# Minibinder variants against a bacterial pentapeptide repeat-containing protein

Target sequence: MAHRELSQDPMYQLLKHGQIEEFNERRAAGEECSLESADLRGVDLRTLDARGLNMADAYLRHADLRGVDLRQTILEGASINSAKISGTYFPASISAAEITLSLVHGTRIRVRG

Starting binder: EKIFDNIKNPKTKEVLMAIYQVILEEGERPTRRMVSRYFGDDYEEELGLDKKETAAFLDELEKRENQ

The predicted pose of the binder on its target:
């Protein structure tokens, strides 16, 4: 339907170009951003403020998520195949089995509950 | 599990077995619907699944649901 809209989203482009601090500042100032179905493969997301961020169905293969707090992030359907997740905090609604399945095989994460 | 005996592609077998096992470990029944929830629109590319073998596997699950 509207995947081209994301590719022209300046907030999404900030992440793609590694400008995480500016992304965080503009979000905190009220600029809206949805990363639903976003292609974030291989992106370094360390220092991302992910609270309330919609990352449903996002592609996070090989992304660097180390130390990122995702406990208030929408992750239904995201895939994290081979992502770096040392110190990453996941929502309690996602079981360890679901995280491992997606990490190892790239399946879509399913939120239980 | 004999349901996996007809899967020749090693990656397809590995992925489907892993999904099946997770569903069982969570106390659920591995049905067509439950397994398919783990797929994306591009599952052949993203998961390495053979389309024909995956479809046959899902059809076999559905047959067993009616037994």
């Amino acid at each position: 339907m509207a995947h081209r809209e994301l590719s022209q989203d300046p907030m999404y482009q900030l992440l793609k170009h590694g400008q995480i601090e500016e992304f965080n500042e503009r979000r905190a100032a009220g600029e809206e951003c949805s990363l639903e179905s976003a292609d974030l493969r291989g992106v370094d997301l360390r220092t991302l403020d992910a609270r309330g961020l919609n990352m449903a169905d996002a592609y996070l293969r090989h992304a660097d998520l180390r130390g990122v707090d995702l406990r208030q992030t929408i992750l239904e359907g995201a895939s994290i195949n081979s992502a770096k997740i040392s110190g990453t905090y996941f929502p309690a609604s996602i079981s360890a089995a679901e995280i491992t399945l997606s990490l190892v095989h790239g399946t879509r994460i399913r939120v239980r509950g | 599990e004999k349901i996996f005996d007809n899967i020749k592609n090693p990656k397809t077998k590995e992925v489907l077995m892993a999904i099946y096992q997770v569903i069982l470990e969570e106390g659920e029944r591995p049905t067509r619907r439950m397994v398919s929830r783990y797929f994306g629109d591009d599952y052949e590319e993203e998961l390495g699944l053979d389309k024909k073998e995956t479809a046959a596997f899902l059809d076999e699950l559905e047959k067993r649901e009616n037994q």

Every structure and effect described here comes from computational prediction, not from measurement.

## The binder's helices along target residues 98 to 110

The first variant makes Y38->F in helix 2 of the starting binder, our initial template. Binder Y38 hydrogen-bonds to target E98, rests against E98, L101, T107 and R110, and pairs backbones with R108. Per the model, the mutation probably lowers affinity sharply. No reliable pose emerges. Only a hydroxyl is removed, which suggests that this group matters beside the target's charged residues.

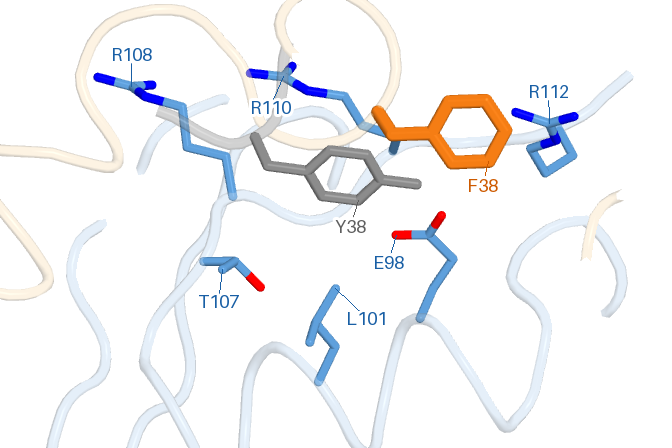
Y38->F overlaid on the template's pose, with the old side chain gray, the new one orange, and target residues including E98 and R110 blue. Throughout, dashed lines are the polar contacts of just the one model drawn; the text follows the consensus of the predictions, so the two can differ.

L47->W replaces a helix 3 leucine that lies against target G106 and T107. With tryptophan installed, the binder is predicted to be far inferior. The model cannot place it with confidence, perhaps because the large ring does not fit against this loop.

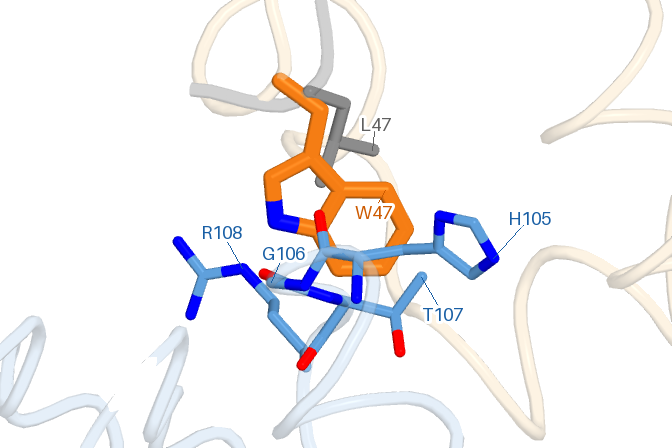
L47->W overlaid on the template's pose, near target G106 and T107.

V15->N changes a helix 1 valine touching target H105. One would expect this variant to bind more weakly than the template. The asparagine hydrogen-bonds to H105 and binder A18 gains contact there, but binder F39 loses its backbone hydrogen bond to target R108. The new bond may not repay the cost of stripping water from an amide.

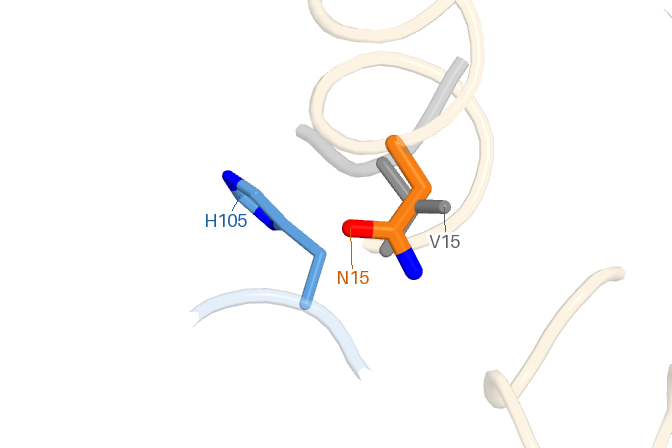
V15->N beside target H105.

E14->H alters the neighboring binder residue, which also touches target H105. Its predicted affinity trails the template's by a wide margin. No dependable pose results, so contacts cannot explain the drop.

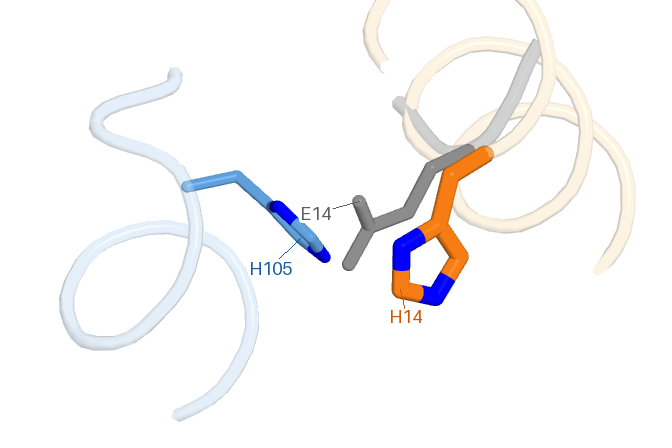
E14->H overlaid on the template's pose, beside target H105.

F39->H replaces the helix 2 phenylalanine that has a backbone hydrogen bond to target R108. Per the model, this probably lowers affinity. Histidine loses the bond and only grazes R108, suggesting that a polar ring supports this part of the helix poorly.

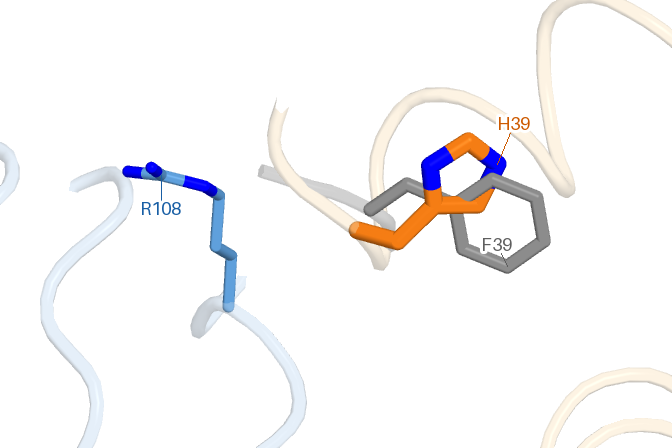
F39->H beside target R108.

## Binder helix 2 and the loop before it

E28->Q neutralizes a binder loop residue with no persistent target contact. With glutamine installed, the binder is predicted to be superior, and it becomes the template. Q28 makes no lasting contact either, but binder D42 now touches and hydrogen-bonds to target Y59. The benefit appears indirect.

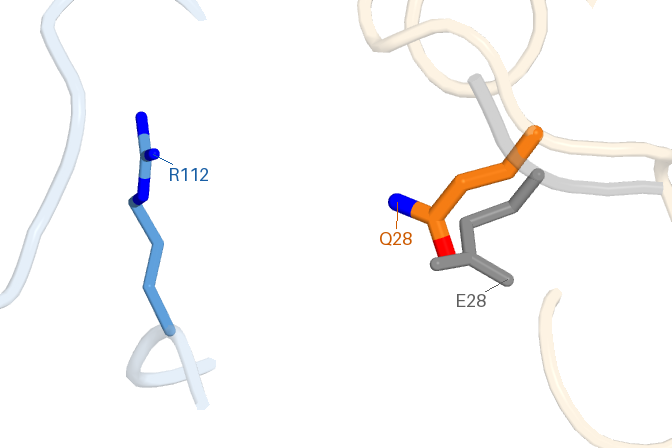
E28->Q with target R112.

Y38->S removes the binder ring that touches target E98, L101, T107 and R110 and whose hydroxyl bonds to E98. One would expect tighter binding than the template's, and S38 is carried forward with Q28. Serine keeps the T107 contact and the backbone pairing with target R108, and it hydrogen-bonds to R110.

Elsewhere, binder V22 meets target A97, binder E26 forms a salt bridge with target R110, and binder R37 bonds to the backbone of target V111, although contacts with target Y59 disappear. A small side chain that retains a hydroxyl may let the helices settle differently while still satisfying polar neighbors.

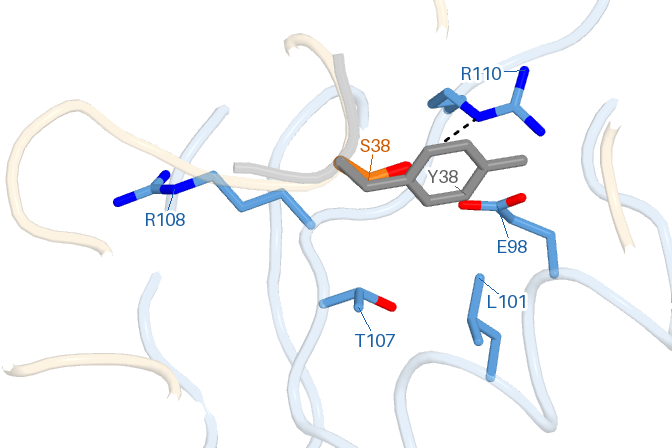
Y38->S among target E98, L101, T107, R108 and R110.

S38->D puts a carboxylate in place of the binder hydroxyl bonded to target R110. The computed affinity falls far below the template's. Aspartate forms a salt bridge with R110 but sits near the negative target E98, and binder R37 loses its bond to target V111. Repulsion plausibly outweighs the new attraction.

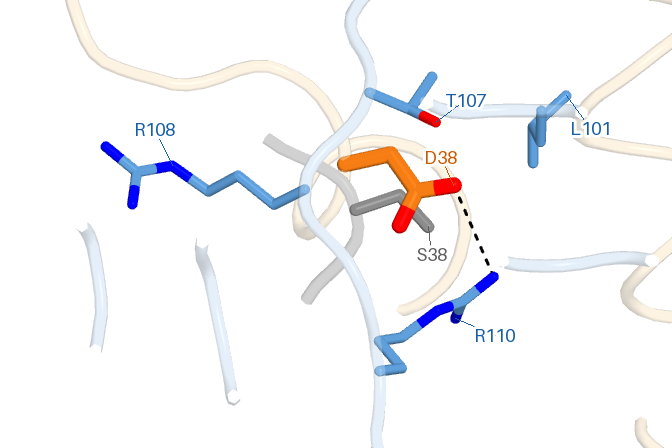
S38->D among target L101, T107, R108 and R110.

R37->Y replaces a binder arginine that pairs with target E76, bonds to the V111 backbone and lies against the like-charged R110. Per the model, affinity probably changes little, so R37 stays. Tyrosine touches target E76, R108 and R110 and hydrogen-bonds with E76, G77, R108 and I109. These gains may merely offset the salt bridges lost by binder residues 26, 37 and 46.

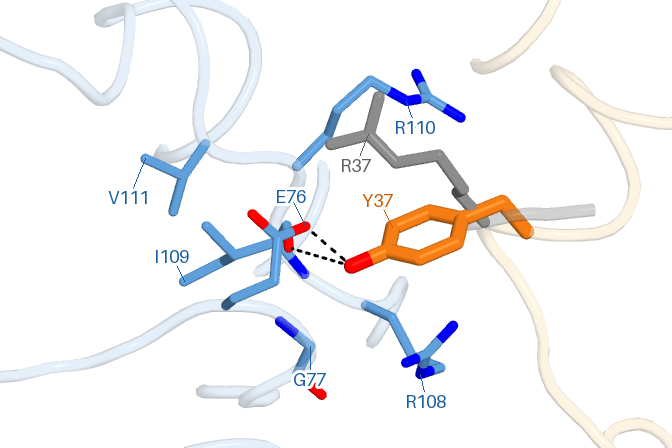
R37->Y among target E76, G77, R108, I109 and R110.

S38->L exchanges the binder serine that touches target T107 and bonds to R110 for a hydrophobic residue. With leucine installed, the binder is expected to be far inferior. No convincing pose is found. Like phenylalanine and aspartate, leucine lacks a hydroxyl, so this site may need a side chain able to donate a hydrogen bond.

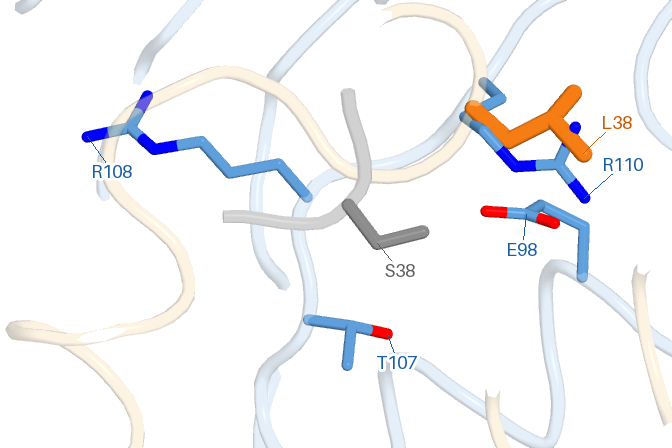
S38->L overlaid on the template's pose, near target E98, T107, R108 and R110.

## The flanking binder helices, 1 and 3

E46->M removes a helix 3 glutamate's salt bridge with target R108. One would expect this variant to bind about as tightly as the template, which is retained. Methionine rests against target Y59, and binder D42 hydrogen-bonds to that tyrosine, apparently an even trade.

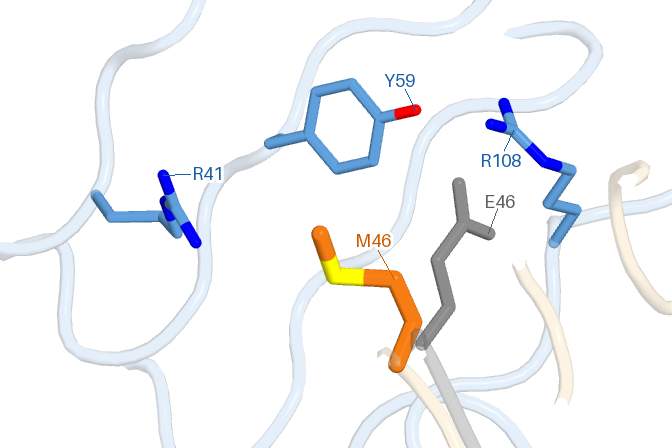
E46->M with target R41, Y59 and R108.

I23->Y enlarges a helix 1 residue that leans on target R110. The modelled affinity trails the template's badly. The binder's placement becomes uncertain, possibly because the longer ring crowds the space around R110.

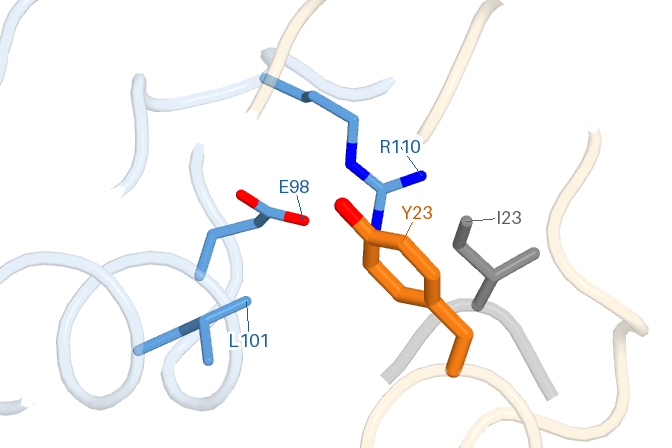
I23->Y overlaid on the template's pose, near target E98, L101 and R110.

E14->R reverses the charge of the binder residue lying against target H105. Per the model, affinity is probably about unchanged, and E14 stays. Arginine finds no stable partner, while binder D42 takes over the salt bridge to target R108 from binder E46. Position 14's contact with H105 thus looks dispensable, and the earlier penalty may be specific to histidine.

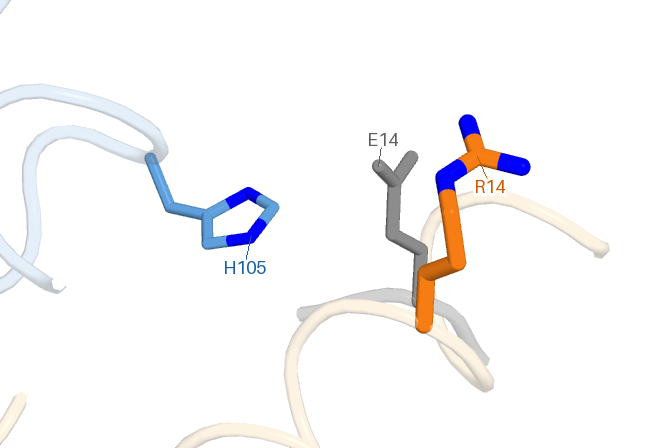
E14->R beside target H105.

V15->T swaps a methyl for a hydroxyl on the binder valine touching target H105. With threonine installed, the binder is predicted to be roughly equivalent, and the template keeps V15. Threonine only brushes target H105 and T107, while binder A18 gains contact with H105. Its valine-like branching may explain why it is tolerated where asparagine is not.

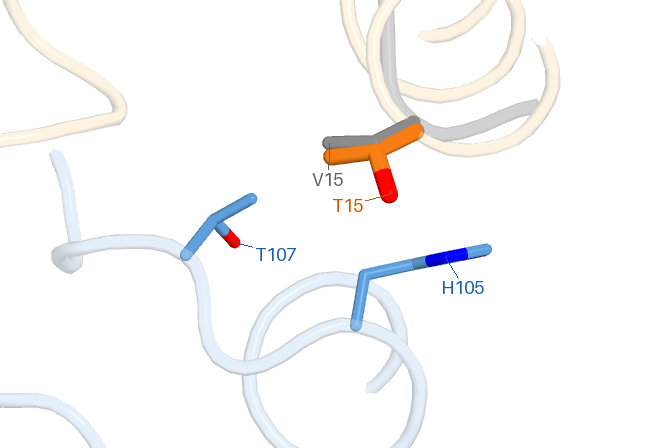
V15->T beside target H105 and T107.

L47->E introduces a charge where the binder's leucine covers target G106 and T107. One would expect weaker binding than the template's. Glutamate gives up that packing for a salt bridge with target R61, and binder R37 loses its bridge to target E76. Together with the tryptophan result, this suggests the loop prefers a medium-sized hydrophobic partner.

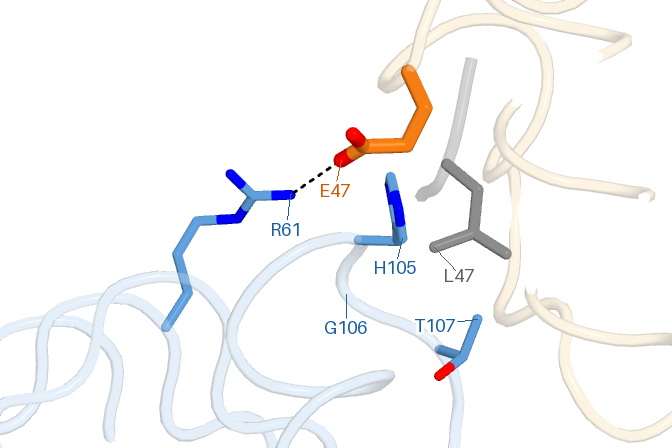
L47->E with target R61, G106 and T107.

## Binder helix 2 beside target R108

F39->L replaces a binder ring that only skims target R108 in the current template. The predicted affinity exceeds the template's, and the mutation is kept. Leucine also skims R108, but binder D42 now bridges to it in place of binder E46, and both acidic residues contact target Y59. Binder S38 loses its contact with target T107. Similar shifts of D42 and E46 accompany neutral variants, so they do not explain the gain. Leucine may simply fit the helix better while remaining nonpolar, unlike histidine.

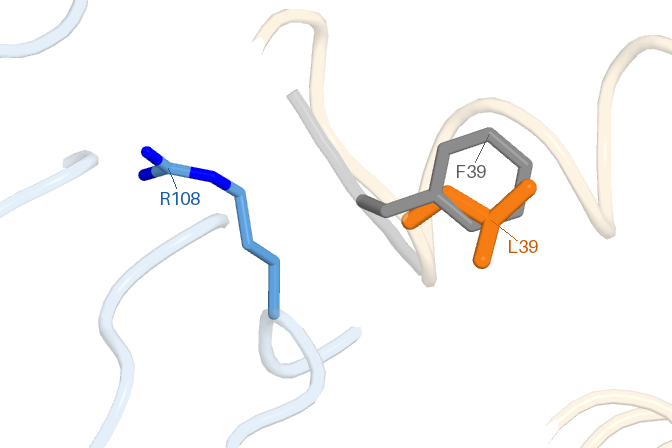
F39->L beside target R108.

## The whole interface

The best design combines E28->Q, Y38->S and F39->L, and is predicted to bind far better than the start, with a confidently modelled interface.

Final binder: EKIFDNIKNPKTKEVLMAIYQVILEEGQRPTRRMVSRSLGDDYEEELGLDKKETAAFLDELEKRENQ

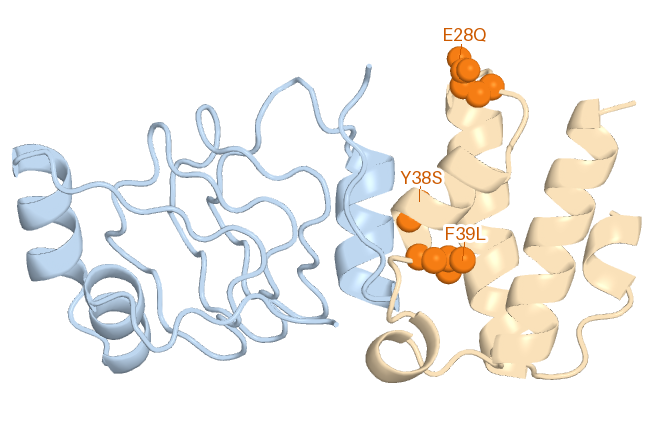
The final complex, with the target pale blue, the binder pale orange, and the side chains changed by E28->Q, Y38->S and F39->L as orange spheres.

The predictions favor a polar center facing target R108 and R110. Binder position 38 pairs backbones with R108 and does best with serine's small hydroxyl side chain, while phenylalanine, leucine and aspartate are strongly disfavored. Around it, binder E26, R37, D42 and E46 form salt bridges with target R110, E76, R108 and R41, respectively, although tyrosine at 37 or methionine at 46 serves about equally well.

They also favor moderately sized nonpolar side chains on the flanks: binder V15 on target H105, I19 on T107, V22 on A97 and L101, I23 on R110, and L47 on G106 and T107. Glutamine at binder position 28 and leucine at 39 are preferred despite little direct contact. On this evidence, a binder should avoid bulky rings at 23 and 47, glutamate at 47, asparagine at 15, and histidine at 14 or 39.